The target is a response regulator receiver protein from Nitrosopumilales, and the sequence used here may be a single domain of it. The binding site centres on a helix with exposed acidic side chains, and extends over neighbouring strands, loops and part of a second helix.

Target sequence: MTTNKLILIVDDDIPLLENTAYMIETLGYDVVTAKDGMEAVDVYRSAQPSMTFMDVKMPKQDGFDAFFKIKEFDPDAKVVLITAYNMDEKKHLKAKSMNLLETIEKPYDMEKLETTLDKYLNS

The binder is a nanobody (VHH) with this starting sequence: QLQLVESGGGLVQAGGSLRLSCTASGSVALMGWFRQGPGKEREFVAYIIWDNGNTYYADSVKGRFTISRDNAKNTLYLQMNSLKSEDTAVYYCAAVSATRRFDMVWGKGTRVTVSS

Co-folded model of the target and the binder:
């Protein structure tokens, strides 16, 4: 009956995506992945993950736009965005008003992922 | 609880084809294939979204592999064409259950060996 919580990881950098998925699985979670923003929305709707880590800068549809689409049908979505540096300030402010959990800067390690997961899933 | 049973693995020559099947014992929201090659980490191969039929592929298999489903049989397929030695792996079926918990479930795997 007891099962692991499901985490969605979204990033177009495939090696990083795979490594992040491995780290989160090692922490005791199940993981599904998506490689762009359009795929992320589709997978989110179907899999209904407990939490999502999503890169901002991606081809086709960026992480802010994907976040906005997810919030249209799941206002309670728990989403953390991952950013390198330059961020669209207007979109960031809008995301904050829609209860974006947090932004994390690259690079990140297993400890950062663990503390973030604990903060929002295990309280 | 949801169970997944894979079949269709085997030995095939490079350039050949193989079709994998996975039957689910209950309602699914998403199904897909992962694989683990010798000495490697498990990696994503393909998903299909059960309701809308949208498919997603790893870049390494795009154009060669086709994922599909048969709703009536509650069965997922992976058609693998133009097989390469790099495709040698244990292939795992995975699904997200369509229950209120949306749990992820894994099959036991089916072995595919591609000989040169």
């Amino acid at each position: 009956m007891t099962t692991n919580k499901l985490i969605l990881i979204v990033d177009d950098d495939i090696p990083l995506l795979e490594n992040t998925a491995y780290m989160i699985e090692t922490l005791g979670y199940d993981v599904v992945t998506a490689k762009d923003g359009m795929e992320a929305v589709d997978v989110y709707r179907s899999a209904q993950p407990s939490m999502t880590f999503m890169d901002v800068k991606m081809p086709k549809q960026d992480g802010f736009d994907a976040f906005f689409k997810i919030k249209e049908f799941d206002p309670d979505a728990k989403v953390v965005l991952i950013t390198a540096y330059n961020m669209d300030e207007k979109k960031h402010l809008k995301a904050k008003s829609m209860n974006l959990l947090e932004t994390i800067e690259k690079p990140y390690d297993m400890e950062k992922l663990e503390t973030t997961l604990d903060k929002y899933l295990n309280s | 609880q949801l169970q997944l049973v894979e079949s269709g693995g085997g030995l095939v020559q490079a350039g050949g084809s193989l079709r994998l099947s996975c039957t689910a014992s209950g309602s699914v929201a998403l199904m897909g294939w992962f694989r683990q090659g010798p000495g490697k980490e498990r990696e994503f191969v393909a998903y299909i979204i059960w309701d809308n039929g949208n498919t997603y592929y790893a870049d390494s298999v795009k154009g060669r592999f086709t994922i599909s489903r048969d709703n009536a049989k509650n069965t997922l397929y992976l058609q693998m064409n133009s097989l390469k030695s790099e495709d040698t792996a244990v292939y795992y079926c995975a699904a997200v259950s369509a229950t209120r918990r949306f749990d992820m479930v894994w099959g036991k795997g089916t072995r595919v060996t591609v000989s040169s």

All structures and outcomes here are computed predictions, not measurements. Numbering is sequential along each chain, not by an antibody scheme.

In the starting model, binder residues Asn52, Asn54 and Tyr56 hydrogen-bond to target Asp42, with the binder's Tyr47 and Ile49 packed nearby. The third binding loop, CDR3, lies by target Thr3 and Gln48. Each round mutates the current lead, meaning the best design so far.

Round 1 puts tyrosine in place of Arg101 and isoleucine in place of Phe102, and the variant ranks lower. In the lead's CDR3, Arg101 grazes target Thr3 and Phe102 rests against target Gln48. The variant has no reliable docked position, so neither mutation can be singled out.

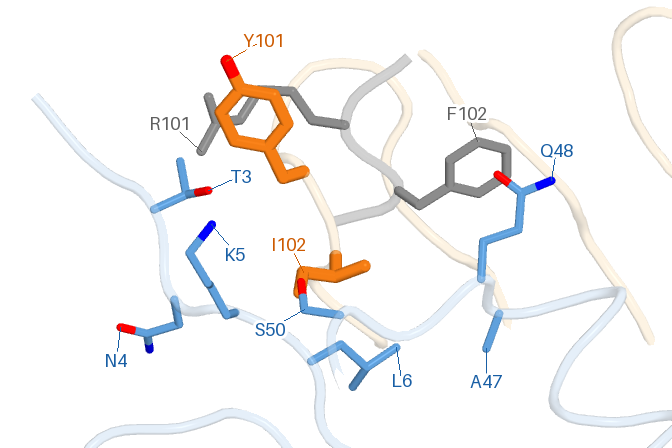
Tyrosine in place of Arg101 and isoleucine in place of Phe102, with old side chains gray, new ones orange, and target residues including Thr3 and Gln48 blue. Throughout, dashed lines are the polar contacts of just the one model drawn; only those that persist from model to model count as bonds in the text.

In round 2, methionine in place of Tyr56 is predicted to diminish binding sharply. This tyrosine, flanking CDR2, lies against target Glu39 and Asp42 and hydrogen-bonds to the latter. Methionine has neither ring nor hydroxyl, which may be why no convincing complex emerges.

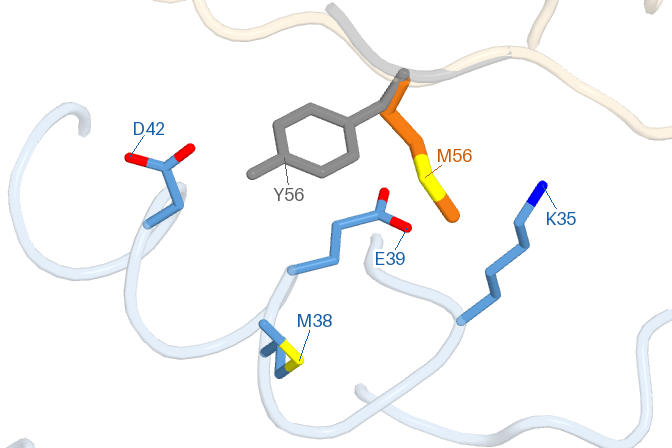
Methionine in place of Tyr56, overlaid on the lead's pose near target Glu39 and Asp42.

Lysine in place of Asn54, in round 3, ranks far lower. The CDR2 asparagine hydrogen-bonds to target Asp42. A positive charge might seem a natural partner, but the variant cannot be placed with confidence, suggesting that a short amide's geometry matters more here.

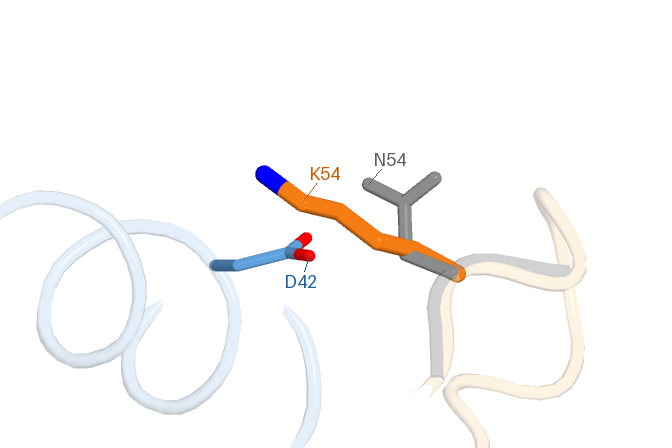
Lysine in place of Asn54, overlaid on the lead's pose beside target Asp42.

Round 4 tries threonine in place of Asp103, which is predicted to boost binding. The CDR3 aspartate touches and hydrogen-bonds to target Thr3, whereas threonine only brushes target Asn4. Contacts do not explain the gain, though a neutral residue may cost less to shield from water. This variant becomes the current lead.

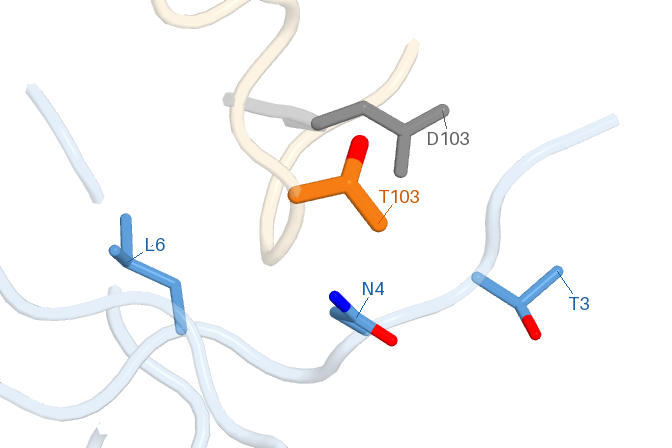
Threonine in place of Asp103, with target Thr3, Asn4 and Leu6.

With tyrosine in place of both Leu30 and Asn52, round 5 underperforms badly in silico. Leu30, in CDR1, skims target Val43 and Ser46, while Asn52, in CDR2, hydrogen-bonds to target Asp42. The variant's placement is uncertain. Either large ring could crowd the helix, but their effects are not separated.

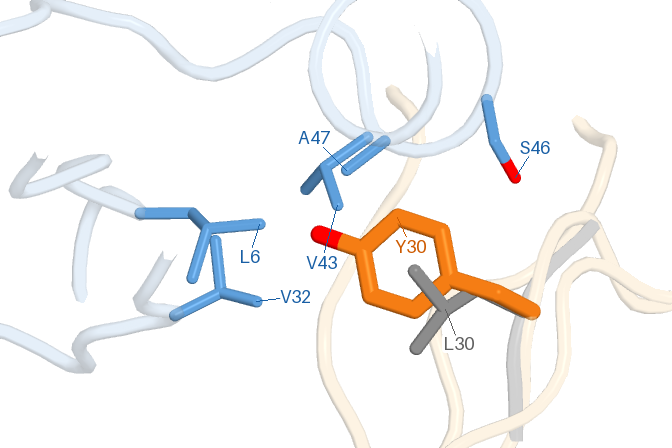
Tyrosine in place of Leu30, superimposed on the lead's pose near target Val43 and Ser46.

Phenylalanine in place of Tyr56 ranks lower in round 6. The ring still meets target Glu39 and Asp42, but the hydrogen bond disappears with the hydroxyl. Elsewhere, binder Ile49 loses contact with target Val43, and binder Lys62 approaches the similarly charged target Lys35. The penalty is smaller than for methionine, suggesting that ring and hydroxyl both contribute.

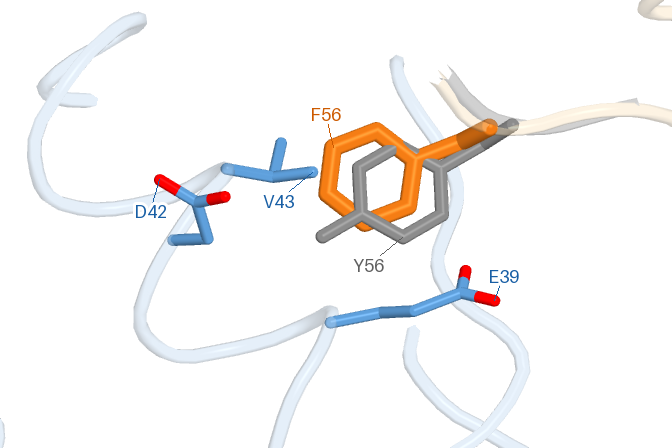
Phenylalanine in place of Tyr56, with target Glu39, Asp42 and Val43.

Round 7 combines arginine in place of Tyr47 with lysine in place of Phe102, and predicted binding falls steeply. Tyr47, at the edge of CDR2, hydrogen-bonds to the target's Thr33 backbone and Glu39 while resting on Glu39 and Val43. Binder Phe102 leans on target Gln48. With both rings exchanged for flexible, charged chains, no dependable binding mode appears.

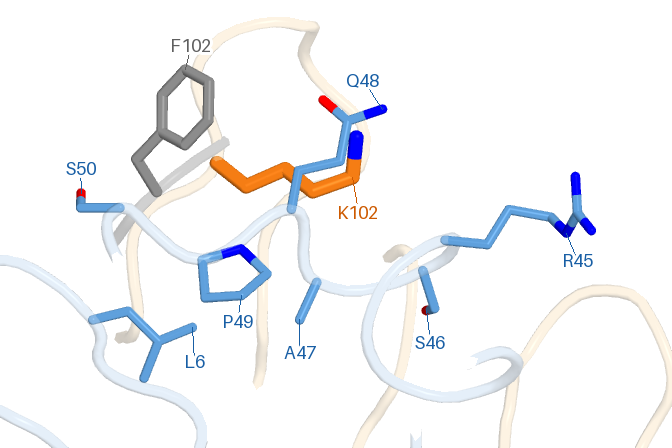
Lysine in place of Phe102, overlaid on the lead's pose near target Ala47, Gln48 and Pro49.

In round 8, lysine in place of Tyr56 ranks far below the current lead. Lysine could in principle pair with target Glu39 or Asp42, but the complex is poorly defined. Opposite charge apparently cannot replace the tyrosine's packing and hydrogen bond.

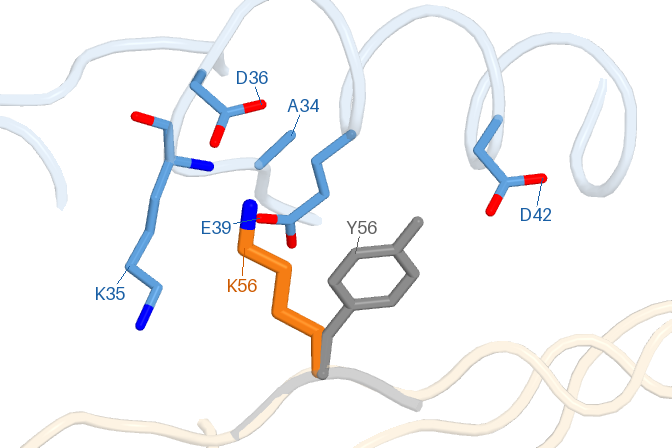
Lysine in place of Tyr56, superimposed on the lead's pose near target Lys35, Glu39 and Asp42.

Glutamine in place of Tyr56, in round 9, is predicted to diminish binding greatly. Its amide could donate a hydrogen bond to target Asp42, as tyrosine does, yet the model settles on no clear arrangement. This again points to a need for the flat ring.

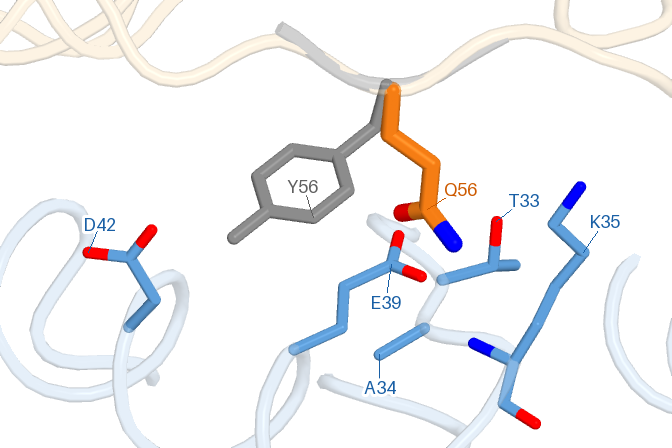
Glutamine in place of Tyr56, overlaid on the lead's pose near target Lys35, Glu39 and Asp42.

Round 10 puts proline in place of Arg100 and leaves the ranking essentially unchanged. Neither residue keeps a lasting contact with the target, which probably explains this CDR3 position's tolerance. The current lead retains arginine.

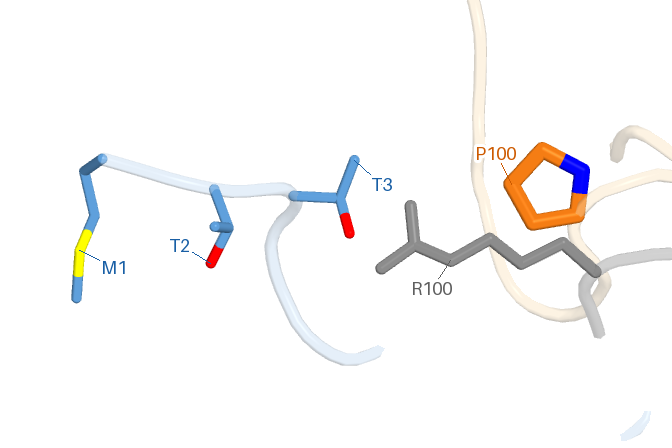
Proline in place of Arg100, with target Met1, Thr2 and Thr3.

Arginine in place of both Tyr47 and Asn52 ranks far lower in round 11. The mutations remove the ring lying on target Glu39 and Val43 and the amide bonded to target Asp42. No trustworthy docking results, and either loss could be responsible.

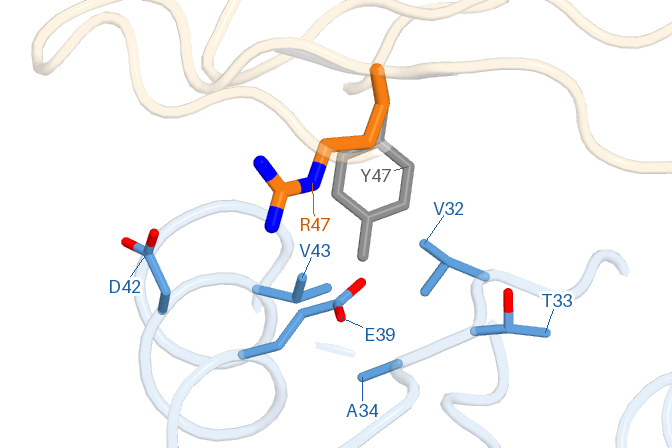
Arginine in place of Tyr47 in the double mutant, overlaid on the lead's pose near target Thr33, Glu39 and Val43.

Round 12 tests arginine in place of Tyr47 alone, and it underperforms heavily in silico. The binder again lacks a well-defined position, presumably because arginine cannot reproduce the tyrosine's fit between target Thr33 and Val43. This mutation is enough for a large drop, so rounds 7 and 11 say little about the mutations that accompany it.

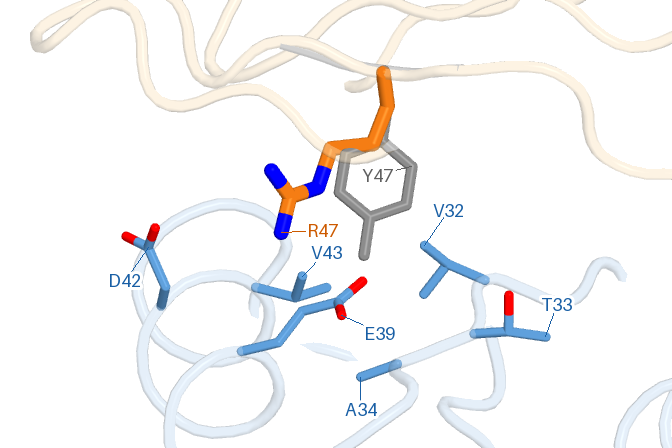
Arginine in place of Tyr47 alone, overlaid on the lead's pose near target Thr33, Glu39 and Val43.

In round 13, a variant with serine in place of Ala29 and asparagine in place of Phe102 outperforms the current lead in silico. In CDR1, Ala29 makes a backbone hydrogen bond to target Ser46, while serine nestles against that residue and bonds to its backbone. At binder position 102, ring contact with target Gln48 gives way to backbone-to-backbone hydrogen bonds with target Leu6 and Ala47, plus packing against Pro49.

Binder Arg101 also gains a bond to the target's Arg45 backbone, although binder Tyr47 loses its bond to target Glu39. CDR3 seems to seat more closely, but the gain cannot be assigned to one mutation. Both join Thr103 in the new lead.

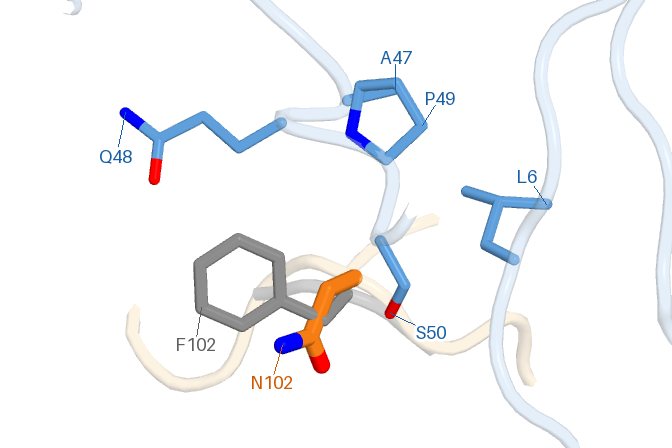
Asparagine in place of Phe102, with target Leu6, Ala47, Gln48 and Pro49.

Round 14 pairs phenylalanine in place of Tyr47 with tryptophan in place of Tyr56, and ranks much lower. Phe47 keeps the tyrosine's contact with target Val32 but loses Val43 and the bond to the Thr33 backbone. Trp56 meets target Val43 instead of Glu39 and Asp42. A like-charge approach between binder Glu43 and target Glu18 disappears without rescuing the design. Aromatic character alone appears insufficient for this pair of positions.

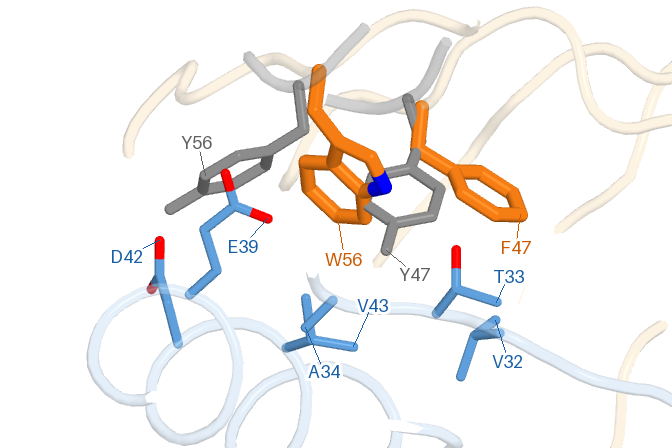
Phenylalanine in place of Tyr47 and tryptophan in place of Tyr56, with target Val32, Thr33, Glu39, Asp42 and Val43.

Valine in place of Asn102, in round 15, is predicted to diminish binding severely. The backbone bonds to target Leu6 and Ala47 and the packing against Pro49 vanish, leaving only glancing contacts, and binder Lys62 nears target Lys35. Side chains influence backbone shape, and valine, branched close to the main chain, may disfavor the conformation those bonds require. Isoleucine in round 1 shares that branching.

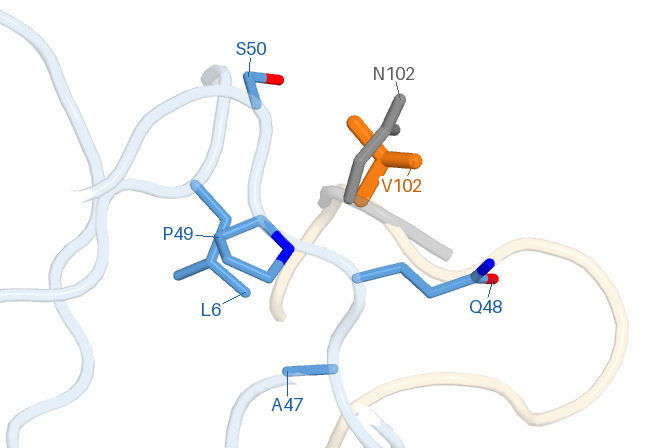
Valine in place of Asn102, with target Leu6, Ala47, Gln48 and Pro49.

Round 16 places histidine in place of Ile49, and the design drops far down the ranking. The CDR2 isoleucine sits against target Asp42, Val43 and Ser46. A more polar, flat ring probably fits this patch poorly, and the variant yields no reliable complex.

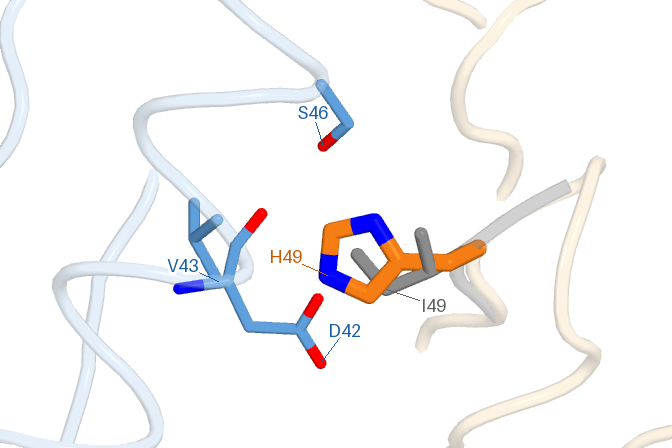
Histidine in place of Ile49, superimposed on the lead's pose near target Asp42, Val43 and Ser46.

Tyrosine in place of Thr103 ranks about level with the current lead in round 17. Threonine now rests on target Thr3, and tyrosine extends that contact to Asn4 and Lys5. Covering more of this terminal loop brings no clear predicted benefit, so threonine stays.

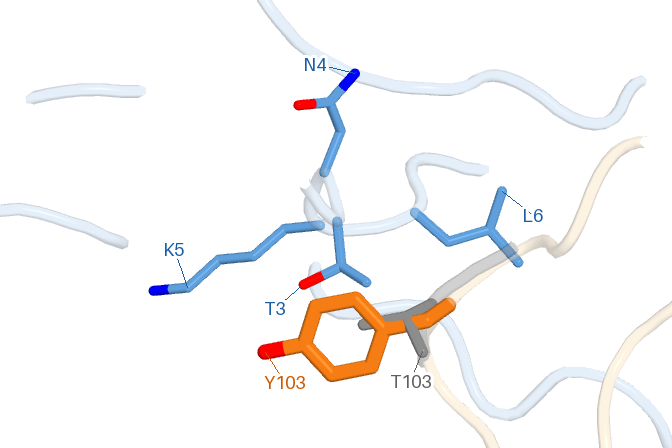
Tyrosine in place of Thr103, with target Thr3, Asn4, Lys5 and Leu6.

The best design overall comes from round 13 and carries Ser29, Asn102 and Thr103. It ranks far above the start, with a moderately confident predicted interface.

Its sequence is: QLQLVESGGGLVQAGGSLRLSCTASGSVSLMGWFRQGPGKEREFVAYIIWDNGNTYYADSVKGRFTISRDNAKNTLYLQMNSLKSEDTAVYYCAAVSATRRNTMVWGKGTRVTVSS

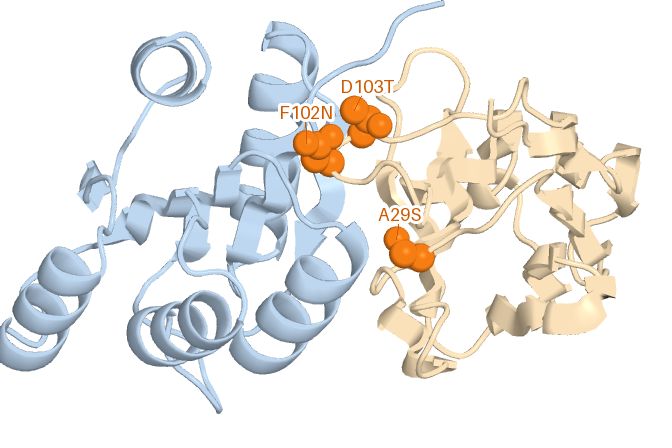
The whole final complex, with the target pale blue, the binder pale orange, and the side chains that differ from the start as orange spheres.

Against this target, the predictions favor a binder that surrounds target Asp42 with neutral hydrogen-bond donors: asparagine at binder position 54, tyrosine at 56 and, less directly tested, asparagine at 52. Beside them, they favor isoleucine at 49 against the helix and tyrosine at 47 reaching to the target's Thr33 backbone. In CDR3, they prefer asparagine at 102, where the main chain pairs with target Leu6 and Ala47, accompanied in the best design by serine at 29 in CDR1. Binder position 103 does better with neutral threonine or tyrosine than with aspartate, and position 100 tolerates proline. The predictions argue against long, positively charged side chains at 47, 54 or 56 despite the acidic surface opposite, and against removing the hydroxyl at 56, histidine at 49 or valine at 102.